# Tuning a minibinder against the Death on curing protein

The target is the Death on curing protein from Sporolactobacillus: MTTYLTKGQIVYLNAFLIKRYSSSEDIGIKEPNLLDSAINRPKQSAFGEEAYKTLFEKSAALFQSLAQNHPFYNANKRTAYAALKAFLLQNGYSIEAEQQEKEDFTVKISDQENKVGINEISIWIENHSISKS

The starting design is a 68-residue minibinder: MYKMTKKEEKLMKELMKFALEVFKDELEDDKFLGFGVTPEQLKELYEKSARKNGEKIFKALREVGYNV

Predicted starting complex, target first:
């Protein structure tokens, strides 16, 4: 059974990152509907079948939506990666990547002109994930 | 000054624990190299700062309809 992040958790991650790394920037939700859309995307189903079947596909959907939708005034990319990490952690996985590689991939998937699909994102996530024991 | 309800205080503690676990490795990377602040002391100082900013966090959550 998949454990999903709550709106409060994601908002808190955004605020945490702003206060820690860019404390002069405003905390706040710019586009509440886009935040709700991103949070609910991993849960989507049609005709009784989940749209994102694996944990890694679900995490990819969350990650991409937060990075592209820009639901916050600030720290959207950092929040997207933090939410990805948090989602995996709650479901028994630790994601590990070099700092520059994290940043590069997050920027890549944030660019709406790039055609990085959920499949490619989920493969990247799975390749960098370690099962916790 | 904004006063958190008991329900809000409980949620803040849960969110702080959640965030500390998520950023555990990043907090360890911020350690002093030998200047006498342990990871536990740094964690405690950070938690006090996050509690002080809780008013802004809960105001933002209520503005988007998050029910606490």
């Amino acid at each position: 059974m998949t454990t999903y992040l709550t709106k409060g958790q994601i908002v808190y991650l955004n605020a945490f990152l702003i206060k820690r790394y860019s404390s002069s920037e405003d905390i706040g939700i710019k586009e509440p509907n886009l935040l709700d859309s991103a949070i609910n995307r991993p849960k989507q189903s049609a005709f009784g079948e989940e749209a994102y079947k694996t944990l890694f596909e679900k995490s990819a959907a969350l990650f991409q939506s937060l990075a592209q939708n820009h639901p916050f005034y600030n720290a959207n990319k950092r929040t997207a990666y933090a939410a990805l990490k948090a989602f995996l952690l709650q479901n028994g996985y630790s994601i590990e990547a070099e700092q520059q590689e994290k940043e590069d991939f997050t920027v890549k998937i944030s660019d709406q002109e790039n055609k990085v699909g959920i499949n490619e994102i989920s493969i990247w996530i799975e390749n960098h994930s370690i099962s916790k024991s | 000054m904004y006063k958190m309800t008991k329900k809000e205080e409980k949620l803040m503690k849960e969110l702080m624990k959640f965030a500390l676990e998520v950023f555990k490795d990043e907090l360890e990377d911020d350690k002093f190299l030998g200047f006498g602040v342990t990871p536990e002391q740094l964690k405690e100082l950070y938690e006090k700062s996050a509690r002080k900013n809780g008013e802004k966090i809960f105001k933002a959550l209520r503005e988007v309809g998050y029910n606490v």

The binder's first helix lays Met12, Leu15, Met16, Phe18, Ala19, Val22 and Phe23 across a largely hydrophobic surface around target Tyr12, Leu13, Phe16 and Ala86. In the following loop, Glu26 and Asp30 form salt bridges with target Lys85 and Arg20. The second helix and tail add Tyr46, Ile57, Leu61, Val64 and Tyr66. All structures and outcomes here are computed from models of the interface rather than measured.

Each design mutates the binder and is compared with the best design so far, initially the starting one.

1. Leu15Val/Ile57Val shortens two side chains that flank target Tyr12. Leu15 also touches target Gln9, and Ile57 target Ala15. The pair is expected to reduce affinity. The model cannot place this variant reliably, so its contacts are unknown, but smaller side chains may leave the tyrosine ring less well covered.

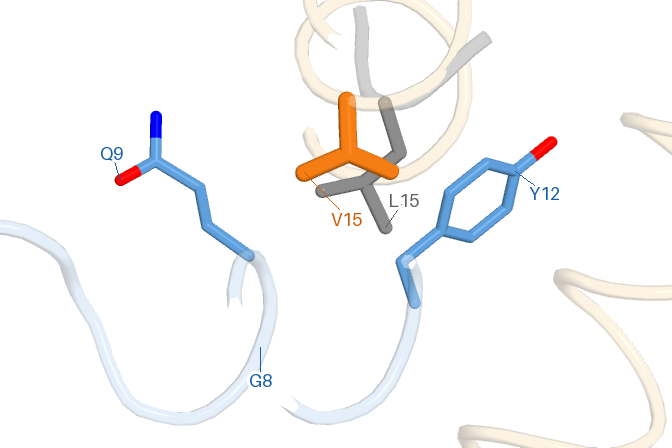
Leu15Val near target Gly8, Gln9 and Tyr12, with the old side chain in gray, the new one in orange and target residues in blue. Each close-up shows one of several predicted models, with close polar atoms joined by dashes; the description keeps to bonds found in a majority of the models.

2. Phe18Trp/Asp30Arg enlarges a ring nestled among target Leu5, Gln9, Leu13 and Ala86, and reverses the charge that pairs with target Arg20. This is computed to be unfavorable, and no dependable pose emerges. Tryptophan could crowd the pocket, or the two arginines could repel each other.

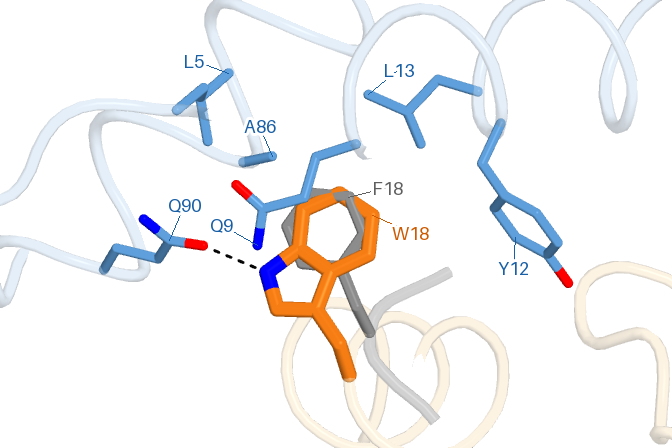
Phe18Trp among target Leu5, Gln9, Tyr12, Leu13, Ala86 and Gln90.

3. In Val22Ala/Leu27Trp, the valine rests against target Leu13, Lys85 and Ala86, with a backbone hydrogen bond to Lys85, while Leu27 only grazes target Arg20. Affinity is expected to fall. The binding mode is uncertain, though alanine would plausibly give up hydrophobic contact that a tryptophan at the edge cannot replace.

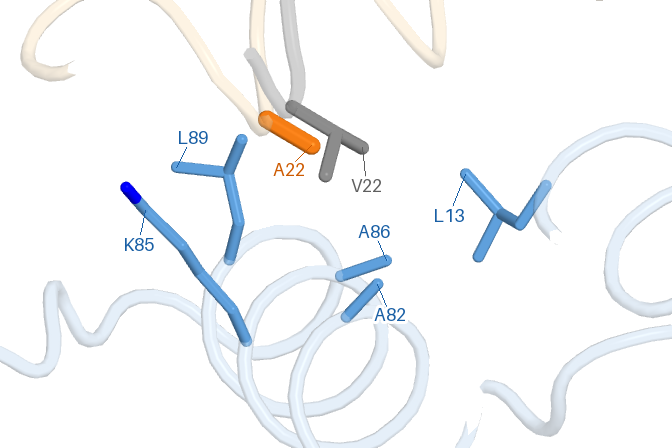
Val22Ala beside target Leu13, Ala82, Lys85, Ala86 and Leu89.

4. Glu21Gly/Tyr66Phe removes a side chain that brushes target Leu89 and takes the hydroxyl off a ring lying against target Lys7 and Gly8. The computed effect is unfavorable, with no trustworthy structure to explain it. Glycine tends to destabilize helices, and the hydroxyl may also matter.

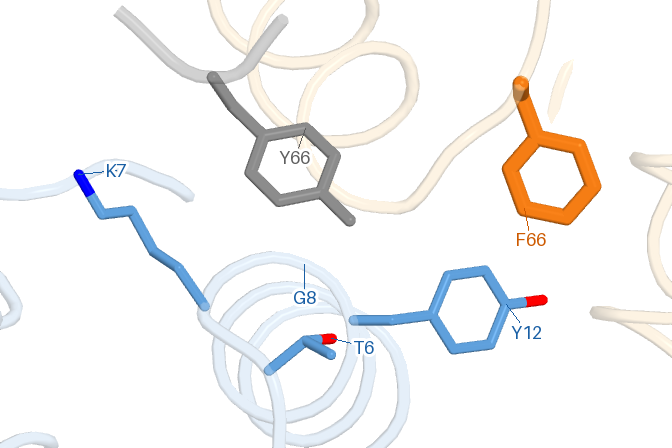
Tyr66Phe, laid onto the earlier design's pose, near target Thr6, Lys7, Gly8 and Tyr12.

5. Leu15Tyr/Val22Gln alters the leucine against target Gln9 and Tyr12 and the valine against target Leu13, Lys85 and Ala86. A large reduction in affinity is expected. The pose is unresolved, but both replacements are bigger and more polar, which may suit these close nonpolar contacts poorly.

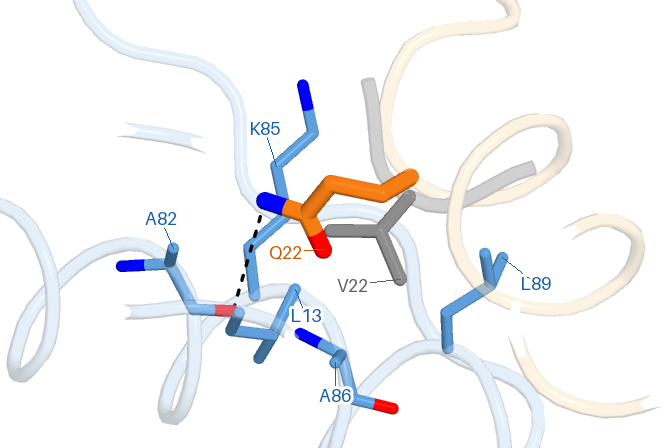
Val22Gln with target Leu13, Ala82, Lys85, Ala86 and Leu89.

6. Glu26Gln/Asp30Ser neutralizes the loop acids that pair with target Lys85 and Arg20. Affinity is expected to stay about the same, and the starting design is kept. Gln26 just grazes target Tyr21, and Ser30 has no lasting contact. Both salt bridges appear dispensable here, perhaps because water competes well for exposed charges.

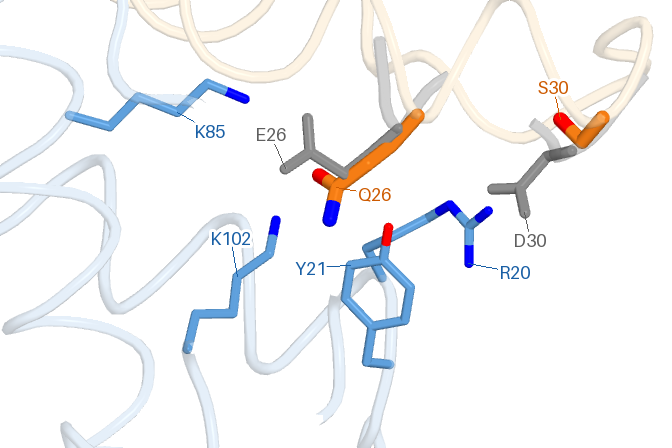
Glu26Gln and Asp30Ser near target Arg20, Tyr21, Lys85 and Lys102.

7. Ala19Arg/Val22Ile replaces a small residue facing target Tyr12 and Phe16 and extends the valine next to target Leu13 and Ala86. The combination is computed to be unfavorable and has no reliable placement. A long, charged arginine may not fit where a methyl group meets aromatic rings, although isoleucine could contribute too.

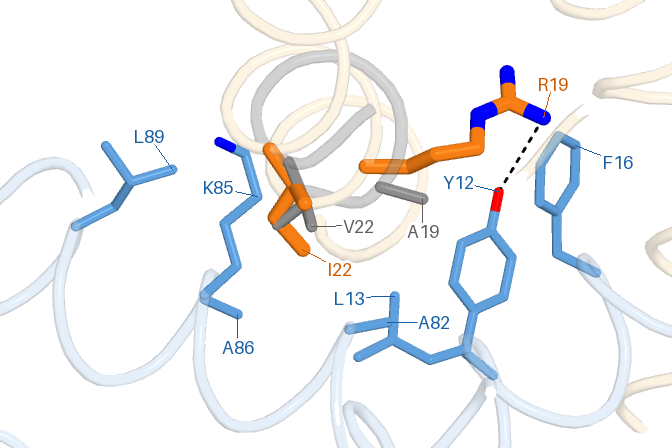
Ala19Arg and Val22Ile against target Tyr12, Leu13, Phe16, Ala82, Lys85, Ala86 and Leu89.

8. Glu26Tyr/Ile57Met changes the partner of target Lys85 and the branched residue against target Tyr12 and Ala15. The mutations are expected to reduce affinity, and their contacts cannot be established. Since design 6 tolerates losing the acid, the tyrosine's bulk or the methionine's flexibility is a likelier cause than the missing charge.

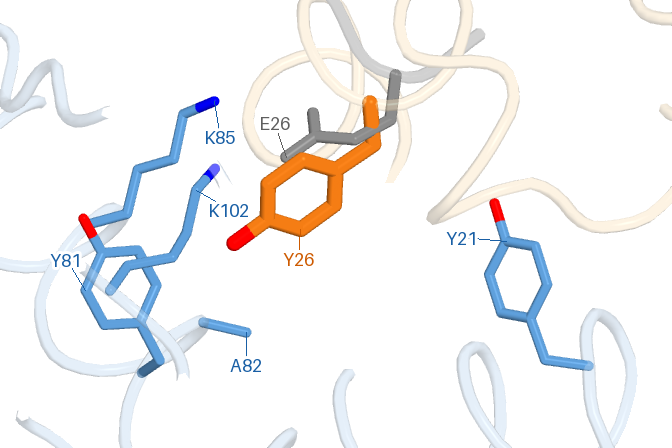
Glu26Tyr near target Tyr21, Tyr81, Ala82, Lys85 and Lys102.

9. Ala19Glu/Val64Ile puts an acid opposite target Tyr12 and Phe16. It also enlarges a valine that touches target Lys7 and Ile29 and makes a backbone hydrogen bond to Lys7. The result is computed to be unfavorable, with the pose in doubt. Together with design 7, it suggests that position 19 has little room for a long charged residue of either sign.

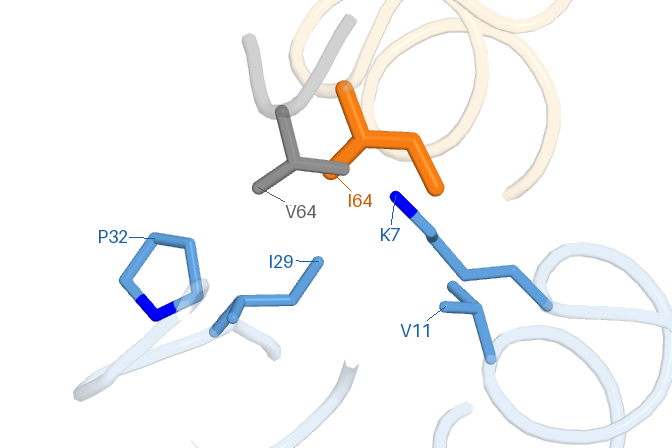
Val64Ile beside target Lys7, Val11, Ile29 and Pro32.

10. Val22Trp/Val64Phe swaps in aromatic rings for two valines, one by target Leu13, Lys85 and Ala86, the other by target Lys7 and Ile29. Lower affinity is expected, and no convincing complex forms. Both valines sit close enough for backbone hydrogen bonding, so large rings may push the chains apart.

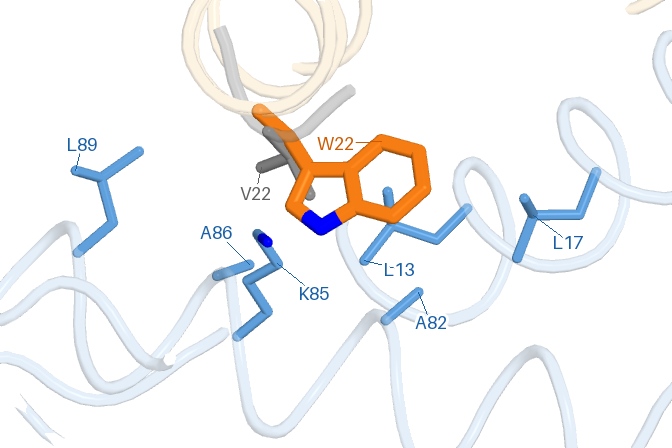
Val22Trp among target Leu13, Leu17, Ala82, Lys85, Ala86 and Leu89.

11. Val22Asn/Phe23Tyr adds polar groups to neighbors that share target Leu13, with Phe23 also reaching target Phe16, Leu17 and Ala82. This is computed to be strongly unfavorable. The model offers no secure pose, but burying an amide and a hydroxyl without hydrogen-bond partners would be costly.

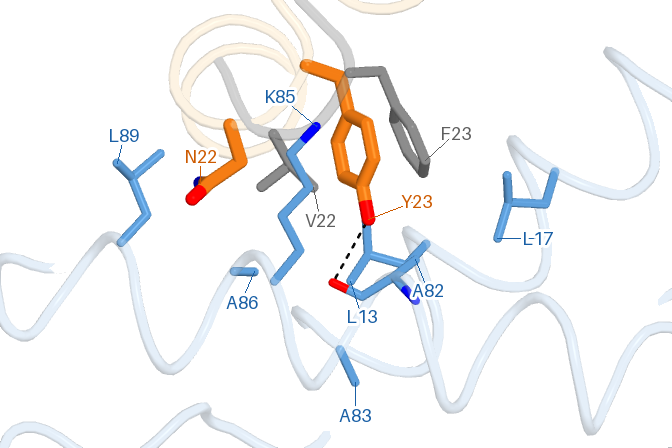
Val22Asn and Phe23Tyr with target Leu13, Leu17, Ala82, Ala83, Lys85, Ala86 and Leu89.

12. Phe18Gln/Tyr66Phe takes the ring out of the pocket formed by target Leu5, Gln9, Leu13 and Ala86, and drops the hydroxyl near target Lys7 and Gly8. The pair is expected to reduce affinity, and its placement is unclear. Glutamine probably fills the pocket poorly, though Tyr66Phe, shared with design 4, may add to the loss.

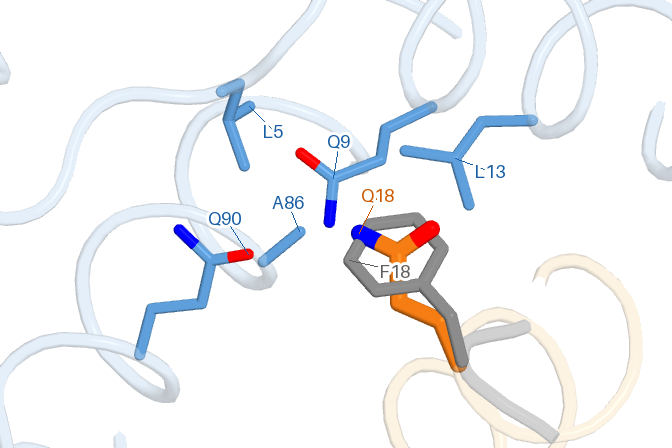
Phe18Gln among target Leu5, Gln9, Leu13, Ala86 and Gln90.

13. Leu15Gln/Leu27Met changes one leucine lying against target Gln9 and Tyr12 and another that skims target Arg20. The computation comes out unfavorable, without a firm pose. Valine, tyrosine and glutamine at position 15 all accompany predicted losses, hinting that leucine's shape and nonpolar character both count, although none is tested alone.

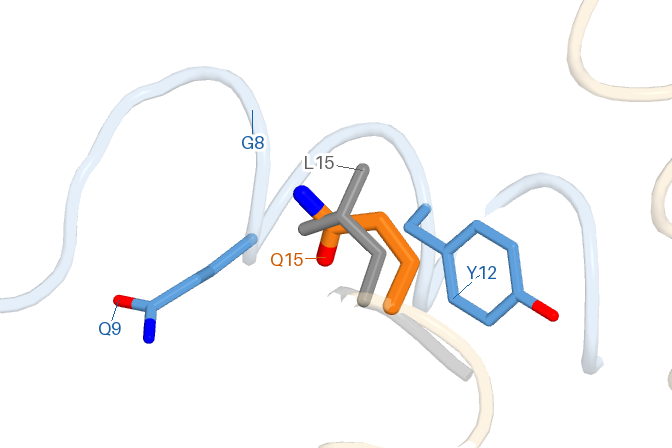
Leu15Gln next to target Gly8, Gln9 and Tyr12.

14. Phe35Pro/Ser49Phe changes a loop residue and a second-helix residue, neither in steady contact with the target. It is expected to enhance affinity greatly and becomes the best design so far, so both mutations carry forward. Phe49 lies against target Tyr12, Ala15, Phe16 and Lys19, while Pro35 makes no stable contact. Binder Asn53 and Glu63 now reach target Ile27 and Ile29, respectively, and Tyr66 hydrogen-bonds to the backbone of target Gly8. Binder Ala19 loses touch with target Phe16. The new ring probably covers hydrophobic surface that serine leaves open, but proline may also help by stiffening the loop.

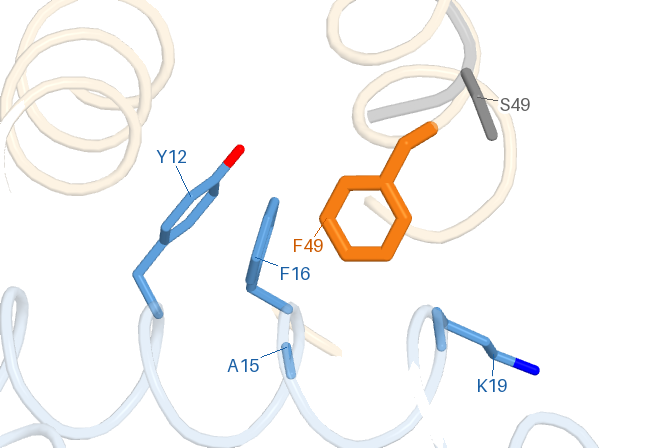
Ser49Phe beside target Tyr12, Ala15, Phe16 and Lys19.

15. Gln41Glu/Glu63Lys alters the charge at two second-helix positions. Gln41 has no persistent target contact, and Glu63 leans on target Ile29. The computed effect is neutral, so design 14 stays. Glu41 remains out of contact and Lys63 still touches the isoleucine, suggesting that this contact depends more on the side chain's carbon stem than on its charge.

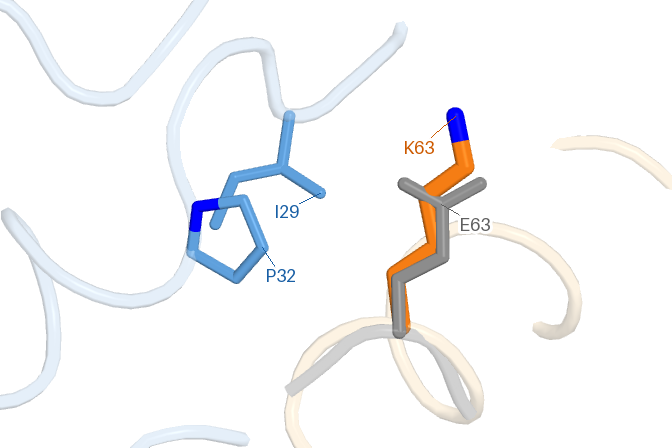
Glu63Lys near target Ile29 and Pro32.

16. Phe18Gln/Glu63Lys combines the charge reversal beside target Ile29 with removal of the ring among target Leu5, Gln9, Leu13 and Ala86. Affinity is expected to drop sharply. Gln18 retains only target Gln9. Lys63 hydrogen-bonds to the backbone of target Ile29 and touches Pro32, while binder Val64 loses target Val11. Because design 15 tolerates Lys63, the vacated hydrophobic pocket is the likelier cause.

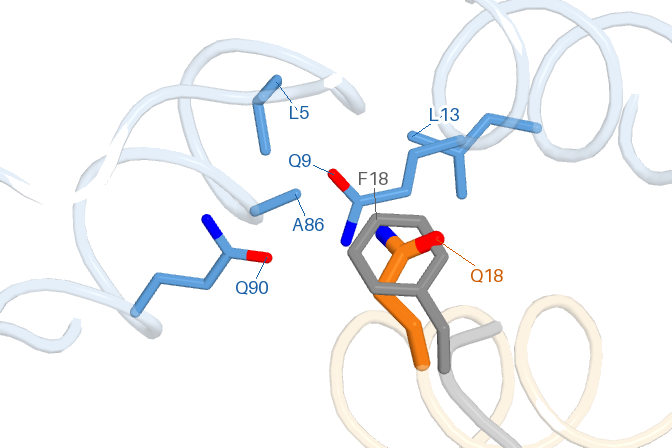
Phe18Gln with target Leu5, Gln9, Leu13, Ala86 and Gln90.

17. Tyr46Leu/Glu63Lys replaces a tyrosine that at this stage touches only target Phe16, along with the glutamate on target Ile29. This is computed to be highly favorable, and both mutations are kept. Leu46 and Lys63 hold those same contacts. In the binder's loop, Asp25 and Glu26 gain salt bridges to target Lys85 and Lys102, respectively, and Asp30 gains a backbone hydrogen bond to target Tyr21. Binder Phe23 loses target Ala82. The mutated residues' own contacts do not explain the gain. The smaller leucine may let the loop settle closer, but it is never tested without Lys63.

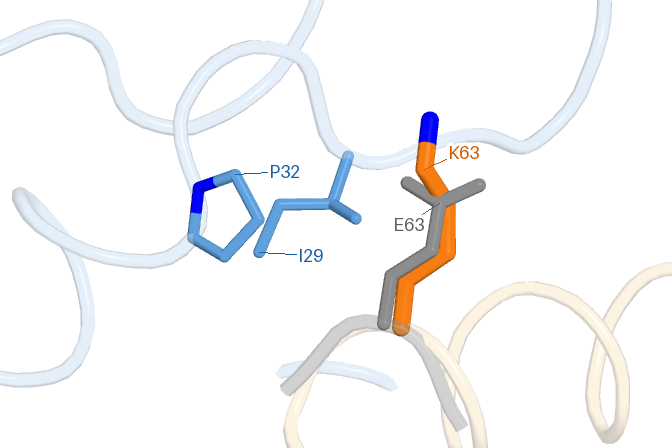
Glu63Lys beside target Ile29 and Pro32.

The best design overall is design 17, which carries Phe35Pro/Tyr46Leu/Ser49Phe/Glu63Lys: MYKMTKKEEKLMKELMKFALEVFKDELEDDKFLGPGVTPEQLKELLEKFARKNGEKIFKALRKVGYNV

It is expected to have far higher affinity than the starting design, and its interface is modelled with confidence. The loop lies along the target, with binder Phe32 against target Arg78, Tyr81, Lys102, Glu103 and Thr106, and binder Leu33 against target Leu17, Arg78, Tyr81 and Ala82. Binder Pro35 now touches target Phe16.

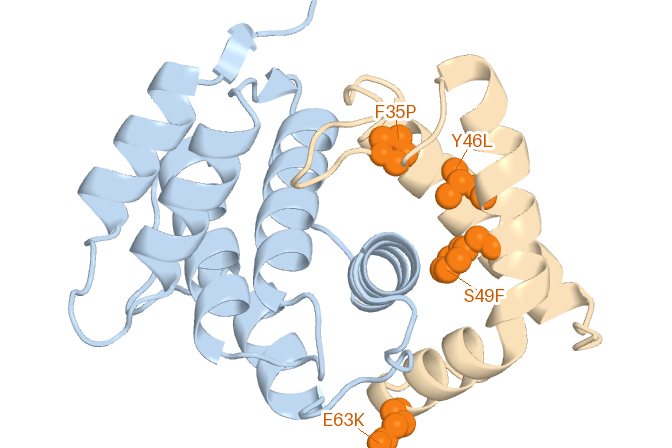
The final complex, with the target in pale blue, the binder in pale orange and side chains that differ from the start as orange spheres.

What this target wants, according to the predictions, is closely fitted nonpolar cover over its Tyr12, Leu13, Phe16 and Ala86. On the binder's first helix, they favor phenylalanine at 18 and 23, leucine at 15, a small alanine at 19 and a compact valine at 22. On the second helix and tail, they favor phenylalanine at 49 and leucine at 46 around target Phe16, with Ile57, Val64 and Tyr66 retained. The favored loop has Pro35, hydrophobic Phe32 and Leu33, and acids near target Lys85 and Lys102. Because mutations come in pairs, these individual preferences are inferences.

Charge at the rim appears more forgiving, as binder positions 26 and 30 tolerate neutral residues in the starting design and position 63 accepts either sign. The predictions argue against polar or charged groups in the hydrophobic core, and against shrinking or enlarging residues that already fit. Added bulk looks most promising where a small residue, like binder Ser49, leaves nearby hydrophobic surface uncovered.